# A nanobody against a bacterial four-helix bundle protein

The starting design is a 120-residue nanobody that rests all three of its binding loops (CDR1, CDR2 and CDR3) on a patch of helix and loop in a bacterial four-helix bundle protein. Every structure and outcome here is a computed prediction; nothing comes from an assay.

Target sequence: MPFVRFQDLGVYKLAEELADAVWPIVLGWDGLARDAVGKQLIRAADSIGANIAEGSGRHSPNDNRRFVRIARGSFLETQHWLRRAFTRKLISPEQTGLLRDIIDRLSPMLNSYLRSIGKKATPHDAPTSTD

Starting binder: QVQLQESGGGLVQPGGSLRLSCTASESTLGIGRMGWYRQISGKERELVARISIGNGKTDYSDSVKGRFTITRDNTKNTVYLQMNSLKRGDTAVYYCNALYGFRGTYEDIWGQGTQVTVSS

Folding the sequences together gives this model.
Amino acid sequence: MPFVRFQDLGVYKLAEELADAVWPIVLGWDGLARDAVGKQLIRAADSIGANIAEGSGRHSPNDNRRFVRIARGSFLETQHWLRRAFTRKLISPEQTGLLRDIIDRLSPMLNSYLRSIGKKATPHDAPTSTD
Amino acid sequence: QVQLQESGGGLVQPGGSLRLSCTASESTLGIGRMGWYRQISGKERELVARISIGNGKTDYSDSVKGRFTITRDNTKNTVYLQMNSLKRGDTAVYYCNALYGFRGTYEDIWGQGTQVTVSS
Repeated sequence: MPFVRFQDLGVYKLAEELADAVWPIVLGWDGLARDAVGKQLIRAADSIGANIAEGSGRHSPNDNRRFVRIARGSFLETQHWLRRAFTRKLISPEQTGLLRDIIDRLSPMLNSYLRSIGKKATPHDAPTSTD
Repeated sequence: QVQLQESGGGLVQPGGSLRLSCTASESTLGIGRMGWYRQISGKERELVARISIGNGKTDYSDSVKGRFTITRDNTKNTVYLQMNSLKRGDTAVYYCNALYGFRGTYEDIWGQGTQVTVSS
């Protein structure tokens, strides 16, 4: 892990893709939609990549995994706010389709990345996976 | 880069109608809002009508309410401005606008403009 820059990680790129899809959607909102849903949605979506980057800067695999779990929490929160936006008719069918495509790819990639942290060729150096 | 192509301008008598269209060169997924502004000779550019891509909410200037209608087709790359009951005061260059967002920034994208002239 020390030689892979966070911006080159596939999971980070996909987190960015989700955040980048969210931004223009919220940009088109105003008033209560922006204040009550948009602010929270942007914050949660941006936090996914931020926590992946934070974890990649940690020397300890346990500490890295901790941040990736926080990123997964932010990913779930992003999905929560998207459900609220959909229910409140704030997103179009085309926007929903794009978001679902990204989410369906990011979910397994986050879990796979979390499981990959700290894996080595030596069995004695492999404590219990914390997926 | 996204580009906007307007059409539908022209010469019309007072009381007449015109329909403007504006097509984005690429998907509108990076666009939050689309609409029209106009520039009456000797005045600053002003909002006419706009529509939110996600929720379909529309806004109109007071001077066109009840006469102009902005719509978006199901393919989402094109918006229309139906202009009814046109007045001489509606004579202007009409510019399509899109509010484009990318990575926490935004910019206004403008079409080249189309002339609408209301004259008897």

Residues are numbered sequentially along each chain, not by an antibody scheme.

In CDR1, Leu29 lies against the target's Glu94, Gln95 and Leu98, while Arg33 meets target Gly28 and Trp29. In CDR2, Ser52 and Gly54 hydrogen-bond to the target backbone at Gly28 and Ser92, Asn55 rests on target Leu90, and Lys57 forms a salt bridge with target Asp30. CDR3 reaches the target's Asp20 with Arg103, its Trp23 with Thr105, and its Leu27 with Leu99 and Tyr106.

Each trial makes one or two swaps in the binder and is compared with the parent sequence, the best design up to that point.

## CDR2 and the neighbouring loops

Trial 1 makes Gly54→Ser, and binding is expected to increase relative to the parent sequence. Glycine offers only a backbone hydrogen bond to target Ser92. Serine keeps it, nestles against target Ile25, and adds hydrogen bonds to that residue's backbone and to target Trp29. A small hydroxyl side chain seems to suit this niche, and Ser54 is carried forward.

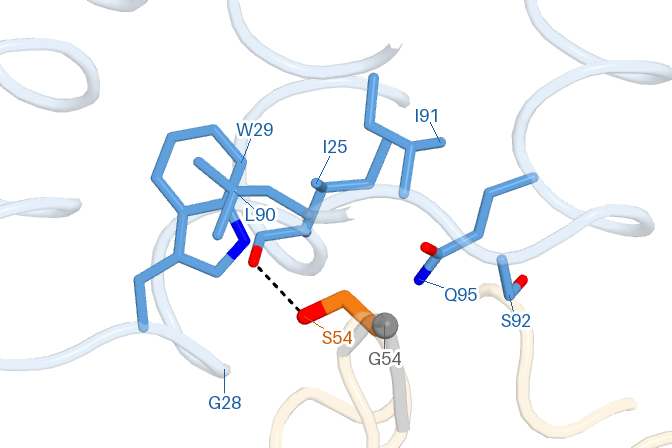
Gly54→Ser near target Ile25, Trp29 and Ser92, with the old side chain in gray, the new one in orange and target residues in blue. Each close-up shows one of several predicted models, with close polar atoms joined by dashes; some don't hold up in repeat predictions, and the text doesn't count them.

In trial 2, adding Arg33→Phe and Gly104→Phe should make binding far weaker. In the parent, Arg33 hydrogen-bonds to the backbone of target Trp29, and Gly104 grazes target Trp23. The variant has no reliable placement on the target. Either the lost bond or a ring in place of glycine could be responsible, and neither swap is kept.

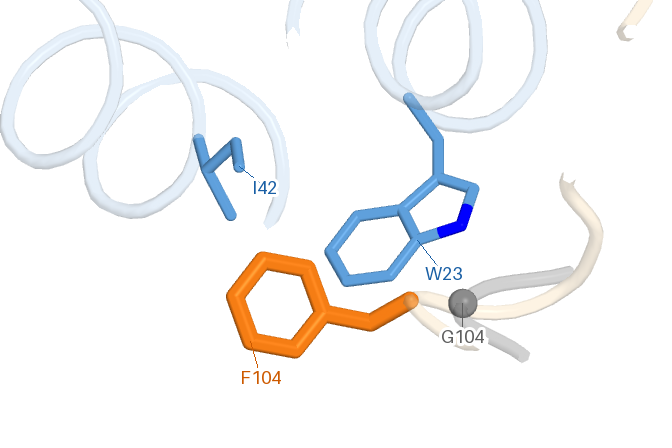
Gly104→Phe near target Trp23 and Ile42, with the variant laid onto the earlier design's pose.

Trial 3 pairs Asn55→Leu with Gly104→Leu, which I read as a large loss for predicted binding. Leucine might seem a natural partner for target Leu90, where Asn55 rests, yet no convincing complex emerges. Both this trial and the previous one replace Gly104, hinting that it needs its small size or flexibility.

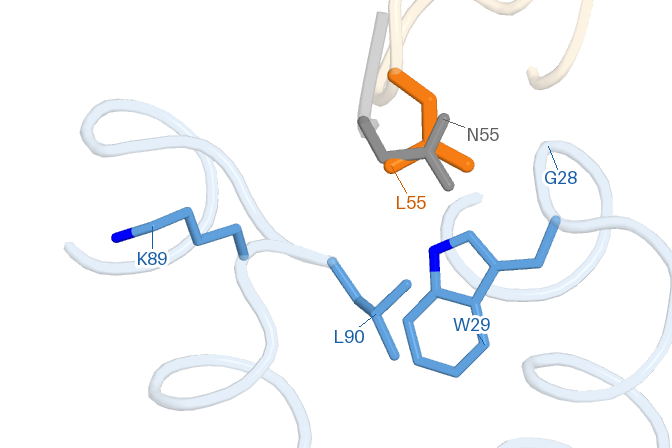
Asn55→Leu beside target Lys89 and Leu90.

Trial 4, Gly30→Thr with Ile53→Val, may well bind much less tightly than the parent sequence, by prediction. Gly30 only brushes target Pro24, and Ile53 only brushes target Ser92 and Gln95, but the variant cannot be placed with confidence. Such light contacts do not explain so large a drop.

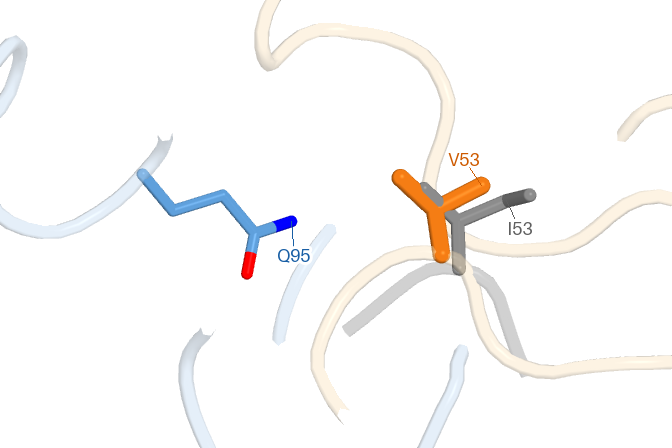
Ile53→Val beside target Gln95.

With Ser52→Tyr and Leu99→Arg in trial 5, binding is expected to decrease sharply. Ser52 sits snugly on target Gly28 and hydrogen-bonds to its backbone, while Leu99 skims target Leu27. The model finds no dependable pose afterwards. Tyrosine may be too large for serine's place, and arginine brings charge to a greasy spot, so either could contribute.

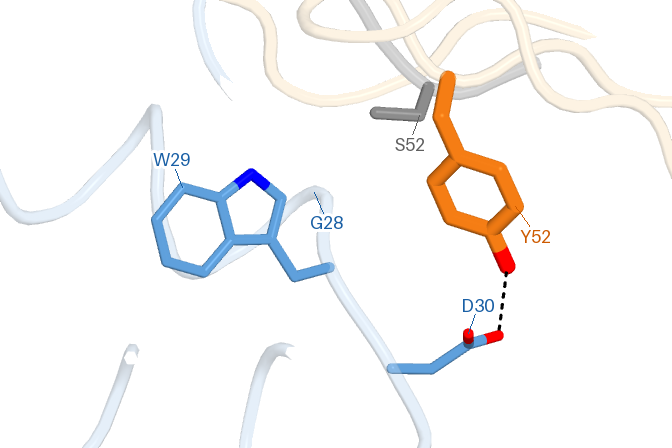
Ser52→Tyr near target Gly28, Trp29 and Asp30.

## Contacts along the target helices and the loop after Gly28

In trial 6, Leu29→Lys and Asp59→Leu should make binding much weaker. Leu29 covers target Glu94, Gln95 and Leu98, whereas lysine holds no lasting contact, despite the nearby glutamate. Position 59 has no steady partner before or after. Binder Arg33, Ser52 and Lys57 also lose contacts. The likelier cause is the loss of leucine's hydrophobic packing, though the pair cannot prove it.

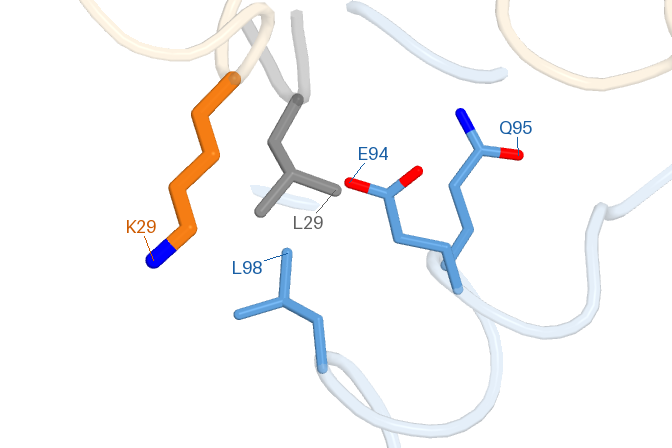
Leu29→Lys near target Glu94, Gln95 and Leu98.

Trial 7 combines Ser52→Tyr with Gly104→Ser, and as I see it the prediction is a heavy loss for binding. The parent's contacts with target Gly28 and Trp23 give way to an uncertain placement. Both positions have appeared in earlier losses, so this says little about whether serine alone would fit at 104.

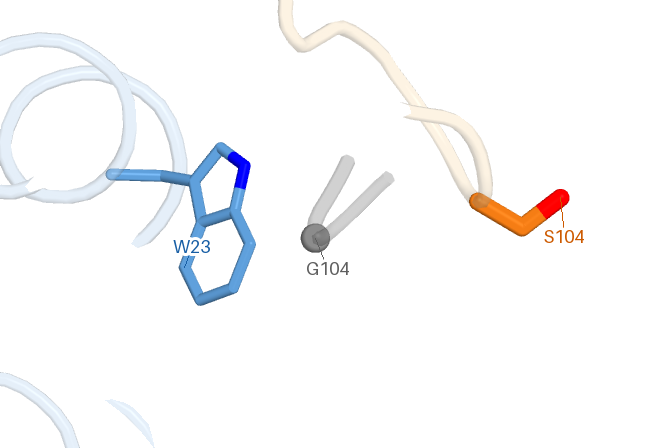
Gly104→Ser beside target Trp23, with the variant laid onto the earlier design's pose.

Trial 8, Ser52→Thr with Leu99→Ile, is predicted to bind far less tightly than the parent sequence. Both swaps are conservative, yet no trustworthy pose remains. Threonine keeps the hydroxyl that serine offers target Gly28, but its extra methyl may crowd that close approach. Isoleucine also changes the shape presented to target Leu27.

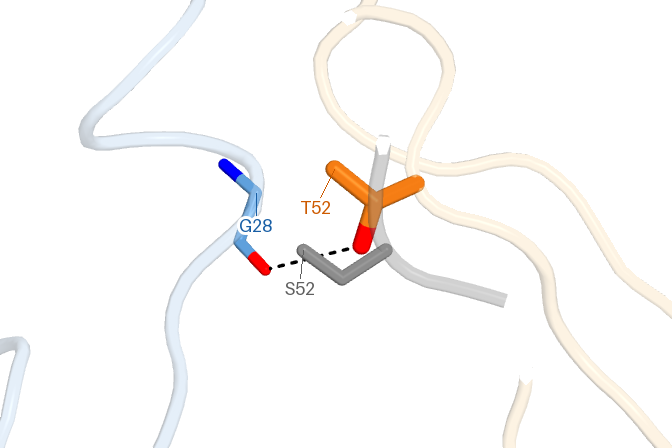
Ser52→Thr beside target Gly28.

Once Gly32→Ser and Leu99→Ile are made in trial 9, binding is expected to decrease. Ser32 presses on target Pro24 and Leu27, which glycine only grazes, and Ile99 skims Leu27 as leucine does. Binder Arg72 gains a salt bridge to target Glu94, and binder Phe102 reaches target Asp20. However, Ser52 and Lys57 lose their packing on target Gly28 and Asp30, so the new contacts may come at CDR2's expense. Because the pose survives with Ile99 here, Thr52 looks the likelier culprit in trial 8.

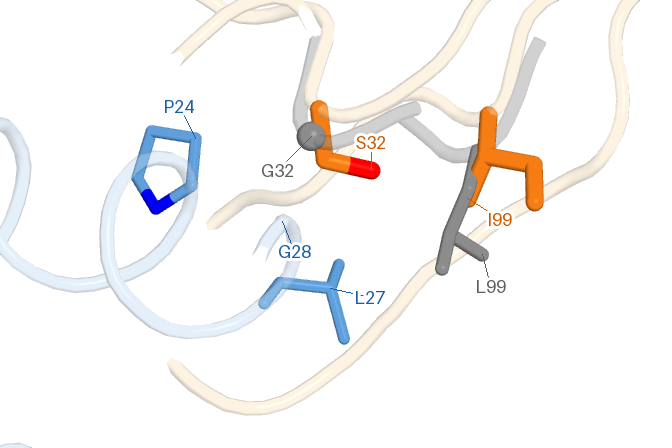
Gly32→Ser and Leu99→Ile near target Pro24, Leu27 and Gly28.

In trial 10, Ser52→Glu and Arg103→Ile should weaken binding greatly. Glutamate loses serine's hold on target Gly28, and the binder adopts a different pose. Its residue 103, formerly just reaching target Asp20, now lies against the target's Gln79, Leu82, Arg83 and Ile103. Those contacts belong to another arrangement and do not strengthen the original interface. The parent still carries only Gly54→Ser.

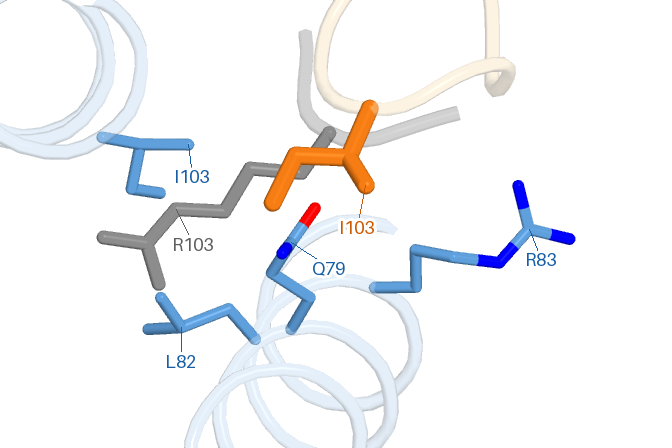
Arg103→Ile near target Gln79, Leu82, Arg83 and Ile103, with the old binder laid onto the new pose.

## CDR1 and the surface around target Pro24

Trial 11 brings Gly30→Lys and Phe102→Tyr, which I count as a gain for predicted binding. Lys30 brushes target Pro24 just as glycine does, and Tyr102 gives up phenylalanine's faint contact with target Trp23. The additions lie elsewhere: binder Asn74, in the framework, meets target Glu94, and Gly104 makes a backbone hydrogen bond to Trp23. The binder may be seated better, although neither swap can take sole credit. Both join the parent sequence.

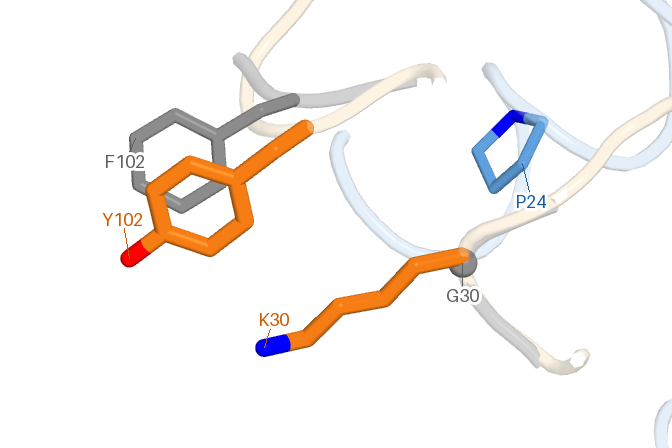
Gly30→Lys and Phe102→Tyr, with target Pro24 drawn.

Trial 12, Lys30→Asn with Arg33→Phe, may well bind less tightly than this new parent in the model. Asn30 still skims target Pro24, and Phe33 settles on target Gly28, which arginine only grazes in this parent. Gly104 loses its hydrogen bond to target Trp23, which may outweigh the added packing.

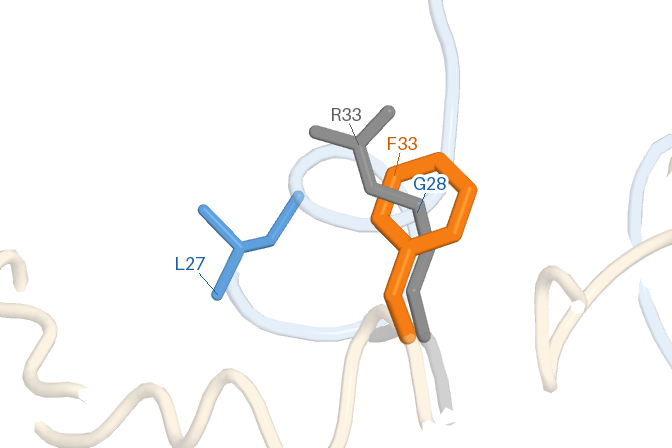
Arg33→Phe beside target Leu27 and Gly28.

With Lys30→Asn alone in trial 13, binding is expected to fall steeply. The light contact with target Pro24 persists, but binder Asn74 leaves target Glu94. This isolates lysine as preferable to asparagine, for reasons the direct contacts do not show. Its positive charge may complement a surface bearing Asp20 and Glu94, which would also fit the earlier results with glycine and threonine.

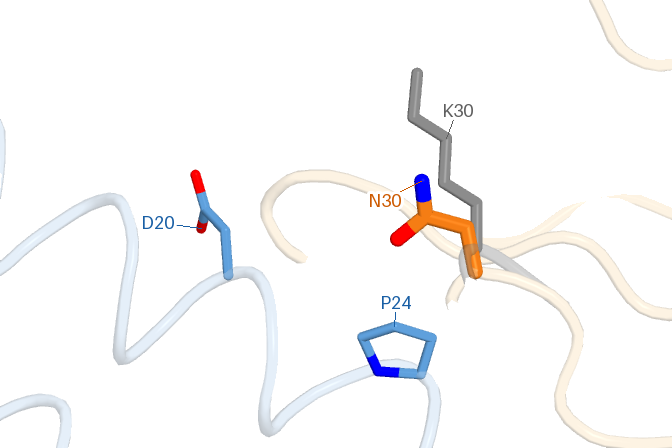
Lys30→Asn near target Asp20 and Pro24.

In trial 14, Leu29→Ile and Asp59→Gly should make binding weaker. Isoleucine covers the same target residues as leucine, Glu94, Gln95 and Leu98, and position 59 has no steady partner either way. Binder Asn74 again loses target Glu94. The different branching may shift the fit, or glycine may loosen the end of CDR2. Neither swap is kept.

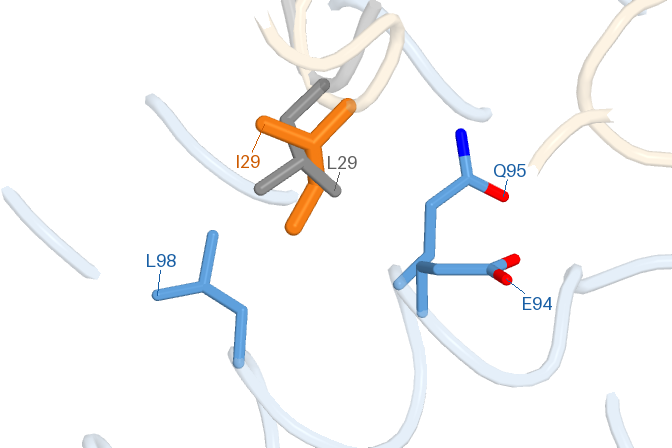
Leu29→Ile against target Glu94, Gln95 and Leu98.

## Around target Trp23, Leu27 and Asp30

Trial 15 makes Thr105→Ser and Tyr106→Glu, and to my eye the prediction is a gain for binding. Ser105 keeps threonine's backbone hydrogen bond to target Trp23, and Glu106 rests on target Leu27 as tyrosine does, presumably through its side-chain carbons. An aromatic ring appears unnecessary there, but the unchanged contacts do not explain the improvement. Both swaps are carried forward.

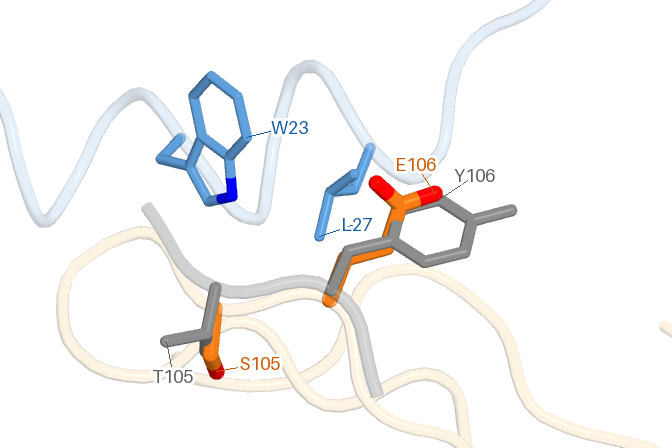
Thr105→Ser and Tyr106→Glu beside target Trp23 and Leu27.

Taken alone, Asp59→Glu in trial 16 is predicted to bind about as tightly as the parent sequence. Asp59 sits near the like charge of target Asp30, whereas glutamate has no steady contact. Any repulsion relieved seems too small to matter, and Asp59 stays.

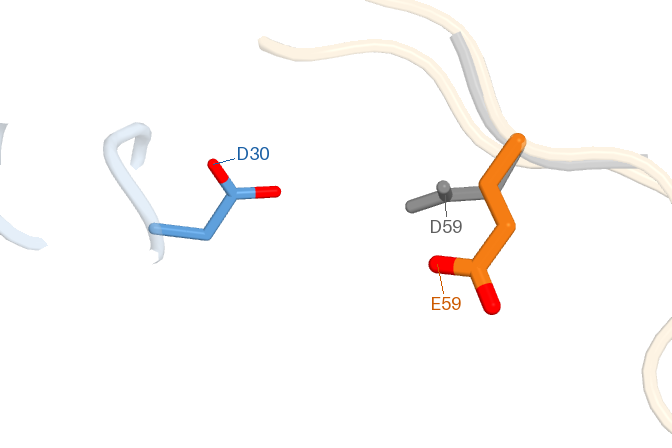
Asp59→Glu near target Asp30.

With Ser54→Gly and Ser105→Arg in trial 17, binding is expected to stay roughly level. Glycine retains the backbone bond to target Ser92 but gives up target Ile25, and binder Ser52 loses its packing on target Gly28. Arg105 preserves the backbone bond to target Trp23. Given trial 1, either arginine offsets a loss or Ser54 matters less in this background. The parent is unchanged.

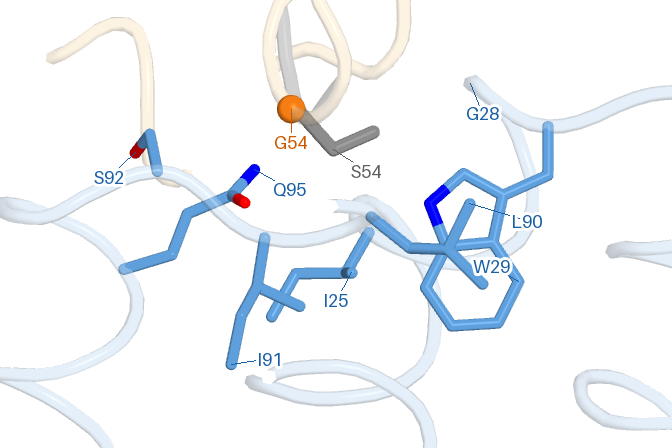
Ser54→Gly near target Ile25, Trp29 and Ser92.

In trial 18, Arg33→Phe by itself should make binding little different. Arginine's hydrogen bond to the backbone of target Leu27 is traded for packing on Leu27 and Gly28, while binder Ser52 loses its own packing on Gly28. The exchange seems even, and Arg33 stays. This tolerance points toward the partner swaps in trials 2 and 12, though their parents differ.

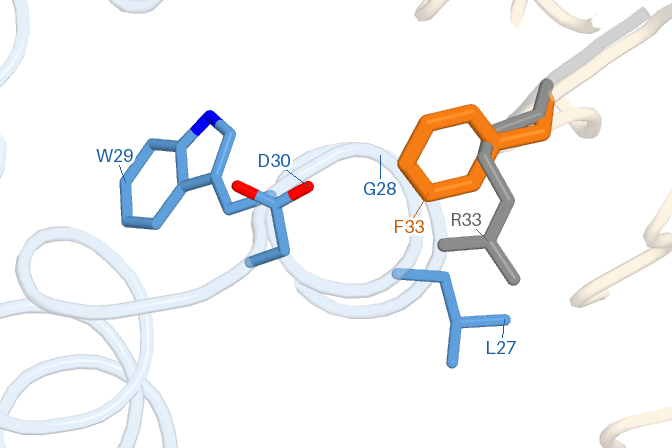
Arg33→Phe near target Leu27 and Gly28.

## The interface as a whole

The best design comes from trial 15 and carries Gly54→Ser, Gly30→Lys, Phe102→Tyr, Thr105→Ser and Tyr106→Glu. It is predicted to bind far better than the start, with a confidently modelled interface.

Final binder: QVQLQESGGGLVQPGGSLRLSCTASESTLKIGRMGWYRQISGKERELVARISISNGKTDYSDSVKGRFTITRDNTKNTVYLQMNSLKRGDTAVYYCNALYGYRGSEEDIWGQGTQVTVSS

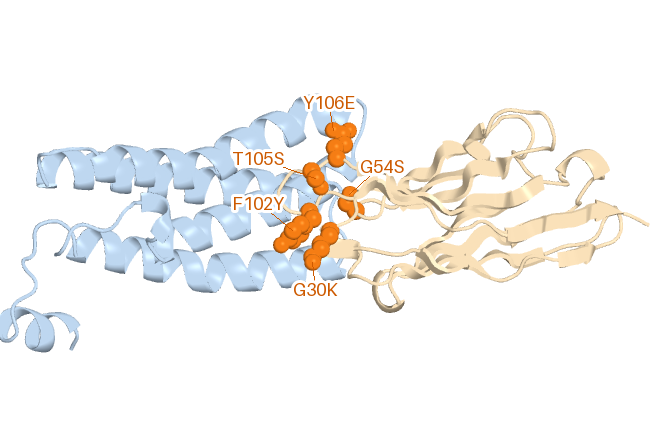
The whole final complex, with the target in pale blue, the binder in pale orange and side chains that differ from the start as orange spheres.

The predictions favor small polar CDR2 residues close to the target backbone: Ser52 at target Gly28, and Ser54 at target Ile25 and Ser92, although glycine at 54 can be accommodated. Alongside them, binder Asn55 covers target Leu90 and Lys57 pairs with target Asp30.

In CDR1 they favor hydrophobic Leu29 against target Glu94, Gln95 and Leu98, with framework Asn74 and Thr75 also meeting Glu94. Lysine is preferred at 30 despite its slight direct contact, and is accompanied by Tyr102. In CDR3, Gly104 and Ser105 bond through their backbones to target Trp23, while Glu106 covers target Leu27. Binder position 33 accepts arginine or phenylalanine, and 59 accepts either acidic residue.

The predictions argue against asparagine at binder position 30 and, with less certainty because those swaps come in pairs, against enlarging Ser52, replacing Gly104 or putting a charge at 29. Above all, they favor preserving the close fit across the loops over simply adding contacts.